# Fitting a nanobody to mgp4

A protein surface that mixes charged side chains with exposed hydrophobic ones poses a double problem: a binder must cover the greasy patches without stranding charges away from water. The target here, GTPase activating protein homolog 4 (mgp4) from Dictyostelium discoideum, presents such a site.

Target sequence: IPIEEIMFKQKSKFPNLDIPYILVLLVNLIKKLDNGMGMKTEGIFRIPGHTSEVNALKKLINEQGEYQFPPDLYSIHPIASLLKLWLREMPQPLIPNYVYDKSLECQSIEEFIVFFKFLPASNQKIITYLAGFLNELVQPDNVVTSKMNLDNVAMVFAPSFLRCDSQDMILANVDREKTLVKLIIEGYLKLS

Starting nanobody: EVQLVESGGGLVQPGGSLRLSCAASGFTFSDYAMGWFRQAPGQEREFVAFITWSGGSTDYSDSAKGRFTISRDNAKNTVYLQMNSLKPEDTGVYFCAASRDYYTEGDFYDYWGQGTQVTVSS

The two are predicted to dock like this:
């Protein structure tokens, strides 16, 4: 469902939250689980959660929308997989297709900001939130254990931020998409 | 030019085995997750298995788990699907697919082969 519909439906329960609740839930679970060591999990966002666990978690969140889950469903990999999947399943990508080509031409965060500021408010807030989380994720004290550096994280998150509509340009744009996501993660403080 | 070419399909009796291969070219194979999907006549394409970039992780549909094994050889740019204990319900066209991440949703895969027919019939 569209971001605007999500924000409308959650307003009564979360009136002060300006991004989708599921994003905050999944990020907080990643940070809190494994005695606060979730972001240090080896291969986080690269190693898949088991499909059955991802689907069970997705169903539970859709039906209950609560932060209390059965303990036997809690593990980092399904949560990380679901975060990427939820973003990928949105009707429109976080970086809308109408700015896709221009966004890939950016060589700096300042060039990205030129059109970022005209995106829908919800897109701006979600991109800023995720960029901040991903910036924290790729800090050296996490990477030494997780083995997921900025380059790795940008590569696996590119499909969650962008969608190429042109079949014959997919390969040509792989490195460009990764580079853009790296710029966003590194420059996230300038987005706010 | 991206190409995915499946082979190894055919007619087999219930309980039999087949090994599917998918030869890939035109892209950096080791940067892509690979999946197998199948489509029976009159039905939508369904997920069978995926394998991550290095082959370190795999997952399967409920119908495939325990009977099918996905593997890959990055030196040969090839992904495989070993299918054992085949049932008539496994009949269909089997496609390999490539994506930059692992998915069970076929719409998220970037490249597709033309498919190879598997028929399980007595």
């Amino acid at each position: 469902i569209p971001i605007e519909e999500i924000m409308f439906k959650q307003k009564s329960k979360f009136p002060n939250l300006d991004i989708p609740y599921i994003l905050v839930l999944l990020v907080n679970l990643i940070k809190k689980l494994d005695n606060g060591m979730g972001m240090k999990t080896e291969g986080i966002f690269r190693i898949p959660g088991h499909t059955s666990e991802v689907n069970a978690l997705k169903k539970l969140i859709n039906e209950q929308g609560e932060y209390q889950f059965p303990p036997d469903l809690y593990s980092i990999h399904p949560i990380a997989s679901l975060l990427k999947l939820w973003l990928r399943e949105m009707p429109q990508p976080l970086i809308p297709n109408y700015v896709y080509d221009k966004s890939l031409e950016c060589q700096s965060i300042e060039e990205f900001i030129v059109f970022f500021k005209f995106l829908p408010a919800s897109n701006q807030k979600i991109i800023t939130y995720l960029a901040g989380f991903l910036n924290e994720l790729v800090q050296p004290d996490n990477v030494v254990t997780s083995k997921m550096n900025l380059d790795n994280v940008a590569m696996v998150f590119a499909p969650s931020f962008l969608r190429c509509d042109s079949q014959d340009m997919i390969l040509a744009n792989v490195d460009r998409e990764k580079t853009l996501v790296k710029l966003i993660i590194e420059g996230y403080l300038k987005l706010s | 030019e991206v190409q995915l070419v499946e082979s190894g399909g055919g007619l087999v009796q219930p309980g039999g085995s087949l090994r599917l291969s998918c030869a890939a070219s035109g892209f950096t194979f080791s940067d892509y997750a690979m999946g197998w999907f199948r489509q029976a006549p009159g039905q939508e394409r369904e997920f069978v298995a995926f394998i991550t970039w290095s082959g370190g992780s795999t997952d399967y549909s409920d119908s495939a788990k325990g009977r099918f094994t996905i593997s890959r050889d990055n030196a040969k740019n090839t992904v495989y699907l070993q299918m054992n204990s085949l049932k008539p319900e496994d009949t269909g066209v089997y496609f390999c697919a490539a994506s930059r991440d692992y998915y069970t949703e076929g719409d998220f895969y970037d490249y597709w082969g033309q498919g190879t027919q598997v028929t399980v019939s007595s």

Nothing here is measured in a lab; every structure is computed, and every effect is judged from the modelled interface. Numbering is sequential along each chain, and residues are the nanobody's unless marked as the target's. Each mutant is made from and compared with the baseline, the best design so far.

## The edge of CDR3

Asp107, in the binding loop CDR3, has no stable contact with the target. What does lengthening it with Asp107Glu do?

Prediction: The mutant is predicted to bind slightly more weakly and is dropped. Glu107 finds no partner either, while Glu105 now lies near target Glu89, suggesting some repulsion.

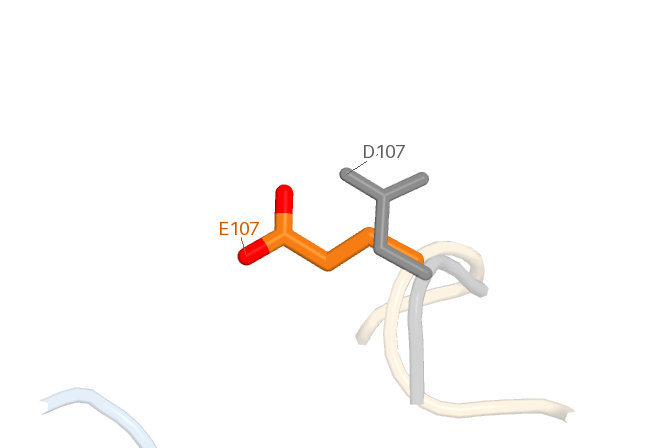
Asp107Glu, old side chain gray and new orange, with no target residue (blue in other close-ups) near enough to draw. Each close-up shows one of several predicted models, with close polar atoms joined by dashes; the text follows the consensus of the predictions, so the two can differ.

## CDR2 and the target loop

Thr52 rests against target Pro48. What happens when Thr52Ser removes its methyl group?

Prediction: This substitution is predicted to impair binding, so threonine stays. Ser52 only grazes target Pro48, and Tyr32 loses target Leu171, although Tyr102 gains target Arg46. The methyl probably helps CDR2 fit against the proline ring.

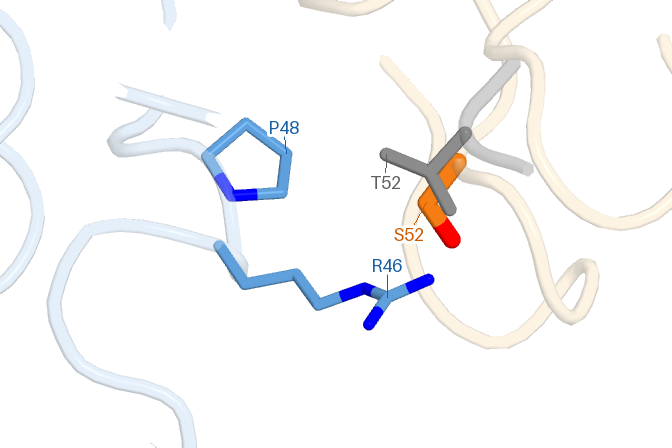
Thr52Ser beside target Arg46 and Pro48.

Tyr32 lies against target Leu171, while Phe50 and Thr52 share target Pro48. How does Tyr32Phe/Phe50Leu/Thr52Ser fare?

Prediction: It is predicted to bind far more weakly and is discarded. Phe32 and Ser52 keep their partners, but Leu50 loses contact, and Tyr102 gives up target Ile47 and its hydrogen bond to target Ser81. Shrinking two neighbours may unsettle this region despite new CDR3 contacts elsewhere, though the blame cannot be apportioned.

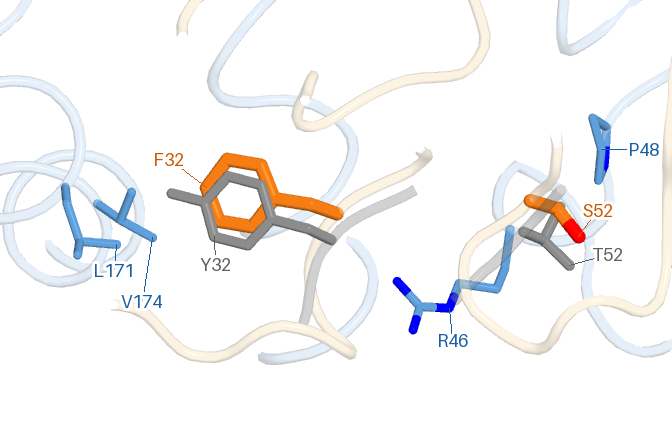
Tyr32Phe and Thr52Ser with target Arg46, Pro48, Leu171 and Val174.

Phe50Leu/Ser54Asp/Gly55Ser changes the ring touching target Pro48 and two residues with no regular partner. Which way does the balance tip?

Prediction: The trio is predicted to diminish binding slightly, leaving the baseline unchanged. Leu50 does reach target Pro48 here, and Asp54 forms a salt bridge with target Arg46, but Tyr32 and Tyr111 both leave target Leu171. Lost packing may outweigh the new charge pair.

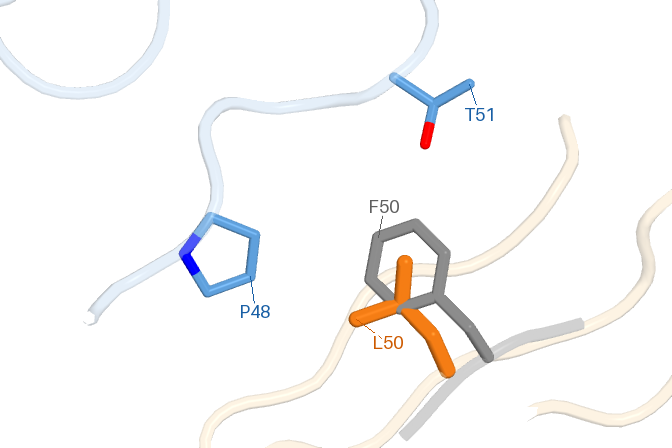
Phe50Leu near target Pro48 and Thr51.

What about Thr28Ile/Ser54Asp/Gly55Ser/Ser57Glu? Among the replaced residues, only Ser57 consistently touches the target, at Pro48.

Prediction: This set is predicted to improve binding slightly and becomes the baseline. Asp54 pairs with target Arg46, Ser55 brushes that arginine, Glu57 lies across target Ile47 and Pro48, and Ile28 stays free. The salt bridge and wider loop coverage plausibly help, but neither is tested alone.

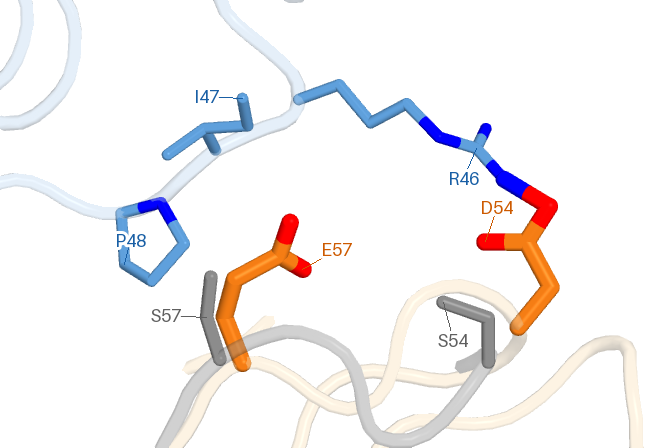
Ser57Glu and Ser54Asp with target Arg46, Ile47 and Pro48.

Ile28 has no partner, and Ser55 just reaches target Arg46. What follows from Ile28Thr/Ser55Arg?

Prediction: Binding is predicted to stay about the same, and the baseline stands. Thr28 is also free, while Arg55 lies against target Arg46, where added packing and like-charge repulsion may cancel.

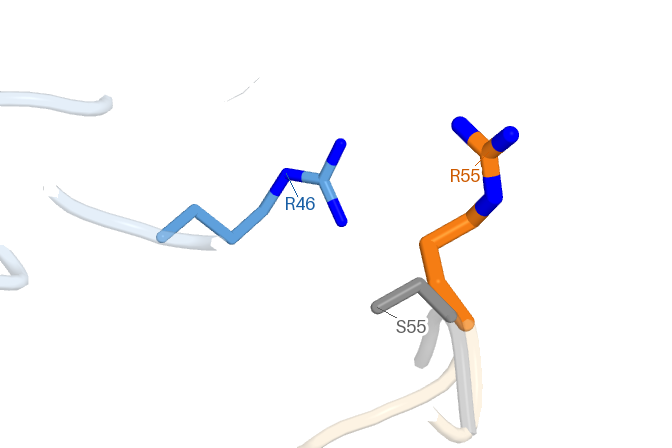
Ser55Arg next to target Arg46.

## Across the three binding loops

Neither Ile28 nor Glu105 holds a lasting contact with the target. Does Ile28Thr/Glu105Pro matter?

Prediction: With some doubt, the pair is predicted to impair binding, and it is set aside. Neither new residue engages the target, so contacts offer no explanation. Since Thr28 is tolerated in the previous mutant, a proline constraining the CDR3 backbone is the likelier cause.

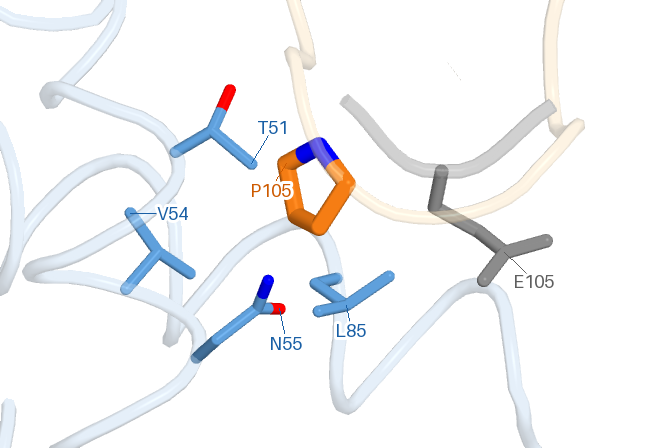
Glu105Pro, with the old binder overlaid on the new pose, near target Thr51, Val54, Asn55 and Leu85.

Ile28Thr/Phe50Tyr/Ser55Arg alters the free Ile28, the ring on target Pro48 and the serine skimming target Arg46. What is the net effect?

Prediction: The mutant is predicted to bind about as tightly as the baseline and is not adopted. Tyr50 keeps target Pro48, suggesting room for a hydroxyl. Salt bridges link Arg55 to target Glu42 and Glu57 to target Arg46, but repulsion between the two arginines may offset them.

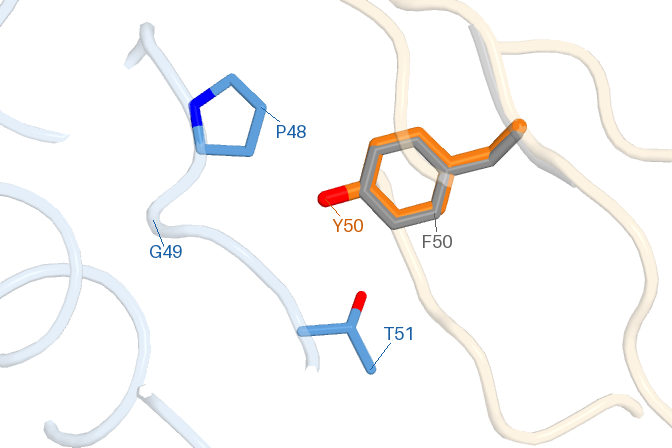
Phe50Tyr with target Pro48, Gly49 and Thr51.

Tyr32 touches target Leu171, whereas Ser30 and Gly106 lack partners. What does Ser30Asp/Tyr32Trp/Gly106Asp bring?

Prediction: It is predicted to boost binding, and all three substitutions enter the baseline. Trp32 sits on target Leu171, neither aspartate makes a stable contact, and Glu105 approaches the like-charged target Glu89. The larger ring may cover the leucine better, although its contribution is not isolated.

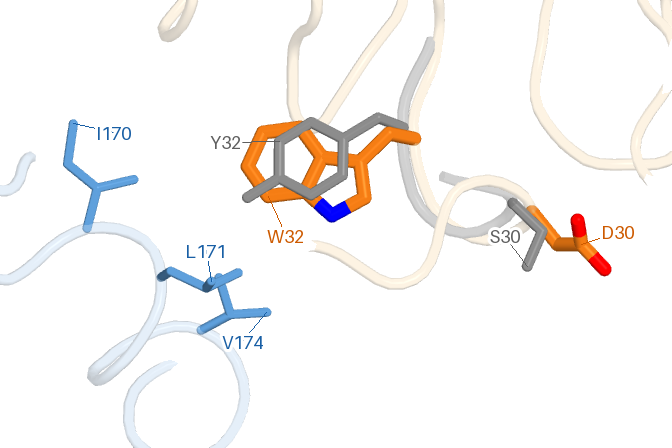
Tyr32Trp and Ser30Asp near target Ile170, Leu171 and Val174.

Phe50 leans on target Pro48, and Ser99 has no target partner. How does Phe50Tyr/Ser99Ala compare?

Prediction: The pair is predicted to leave binding essentially unchanged and is not kept. Tyr50 holds the same proline, and Ala99 makes no contact. Tyr103 gains a hydrogen bond to target Arg88 and Glu105 meets target Leu85, without evident benefit.

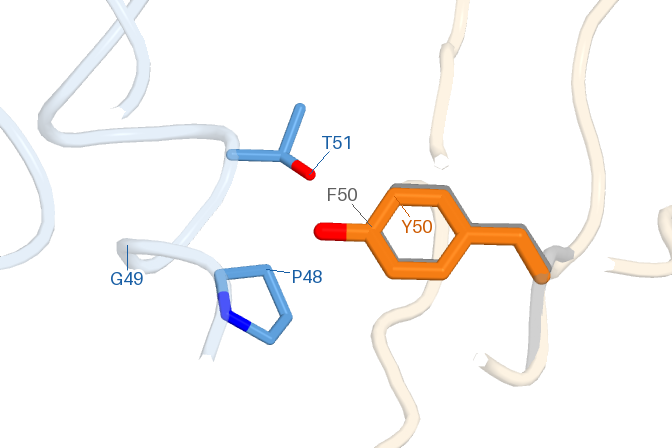
Phe50Tyr beside target Pro48, Gly49 and Thr51.

## CDR3 and the target helices

Tyr103 lies along target Arg88. What does the larger ring of Tyr103Trp do?

Prediction: Predicted binding hardly moves, so tyrosine remains. Trp103 spans target Lys84, Leu85 and Arg88, and Tyr111 reaches target Gln167. Covering charged groups may cost as much in lost hydration as the packing returns.

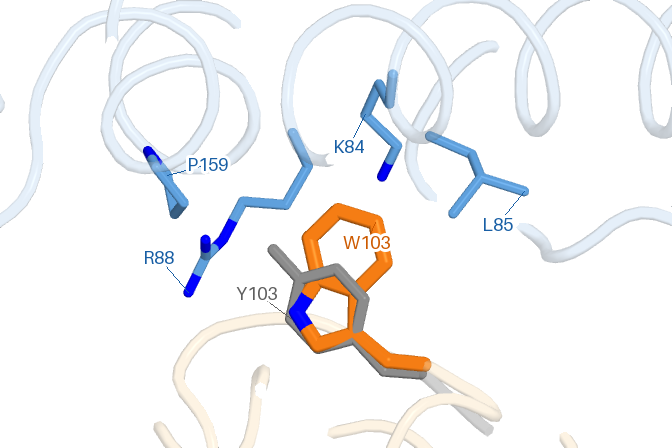
Tyr103Trp among target Lys84, Leu85, Arg88 and Pro159.

Tyr103Trp/Asp106Gly replaces that same ring on target Arg88 and removes an unpartnered acid. Is the answer different?

Prediction: This mutant is also predicted to bind much like the baseline, which stays. The tryptophan's contacts recur, and Glu105 is no longer close to target Glu89. Asp106 therefore seems dispensable, at least beside Trp103.

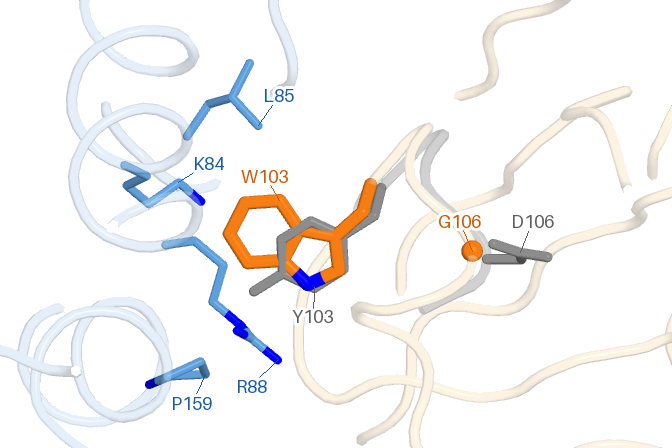
Tyr103Trp/Asp106Gly with target Lys84, Leu85, Arg88 and Pro159.

## The flanks and the base of CDR3

Phe27 contacts target Leu171, and Glu57 contacts target Pro48. What if Phe27Ile/Glu57Leu makes both aliphatic?

Prediction: The change is predicted to diminish binding and is dropped. Ile27 scarcely reaches target Leu171, while Leu57 covers target Ile47 and Pro48, and CDR3 gains hydrogen bonds. Loss of the ring, of the acid near target Arg46, or of both could be responsible.

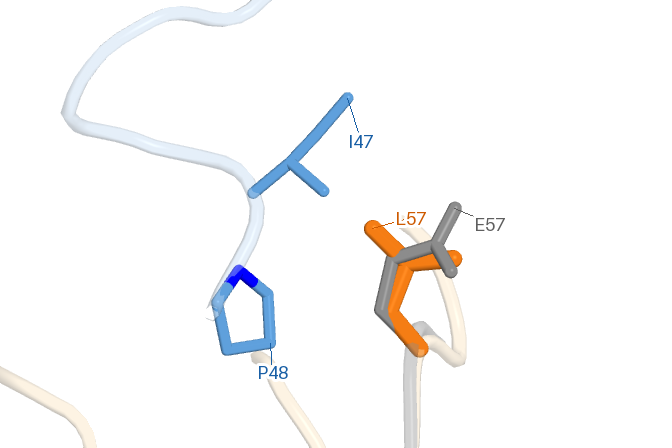
Glu57Leu against target Ile47 and Pro48.

Ser99 makes no persistent contact with the target. What does Ser99Ala do alone?

Prediction: It is predicted to improve binding slightly and joins the baseline. Ala99 has no target partner either, so contacts do not explain the gain. Any effect on loop shape is presumably subtle, since no gain appears alongside Phe50Tyr.

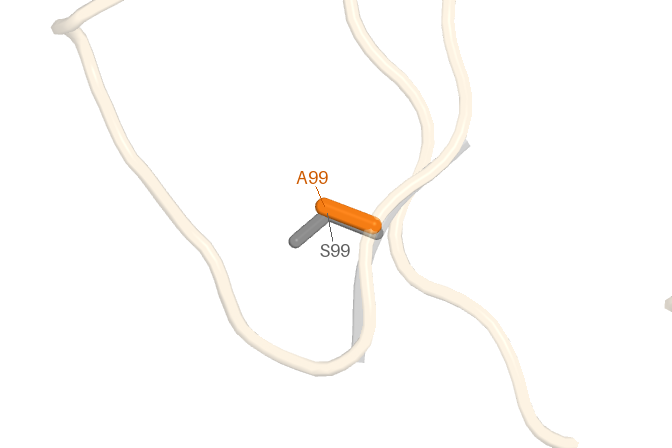
Ser99Ala, with no target residue close enough to draw.

## The whole interface

The best design carries Thr28Ile/Ser30Asp/Tyr32Trp/Ser54Asp/Gly55Ser/Ser57Glu/Ser99Ala/Gly106Asp. It is predicted to bind far more tightly than the starting nanobody, with a confidently modelled interface.

Final sequence: EVQLVESGGGLVQPGGSLRLSCAASGFIFDDWAMGWFRQAPGQEREFVAFITWDSGETDYSDSAKGRFTISRDNAKNTVYLQMNSLKPEDTGVYFCAAARDYYTEDDFYDYWGQGTQVTVSS

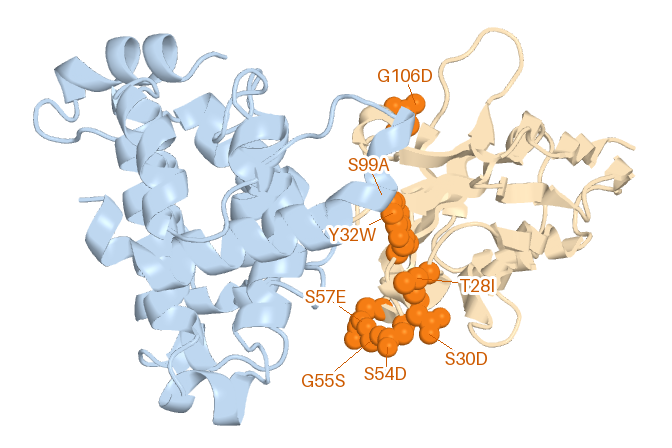
The final complex, target pale blue and binder pale orange, with side chains that differ from the start as orange spheres.

The predictions favor covering two hydrophobic spots. Target Leu171 takes aromatic rings at 27, 32 and 111, with tryptophan at 32 in the best design. Target Pro48 takes phenylalanine or tyrosine at 50, threonine at 52 and Tyr102, with Glu57 alongside. Trp53 covers target Arg46 and Val156, while Tyr103 and Phe108 lie along target Arg88.

Around these, the favored design matches charges: Asp54 with target Arg46, Arg100 with target Glu177, and Asp101 with target Lys84. Asp59, Tyr102 and Asp110 hydrogen-bond to target Thr51, Ser81 and Gln167, respectively. Of these polar positions, only 54 is ever varied.

The predictions argue against trimming Thr52 and, less certainly, against aliphatic replacements at 27, 50 or 57, proline at 105 and a longer acid at 107. Extra bulk at 55 or 103 adds contact without a predicted gain in binding.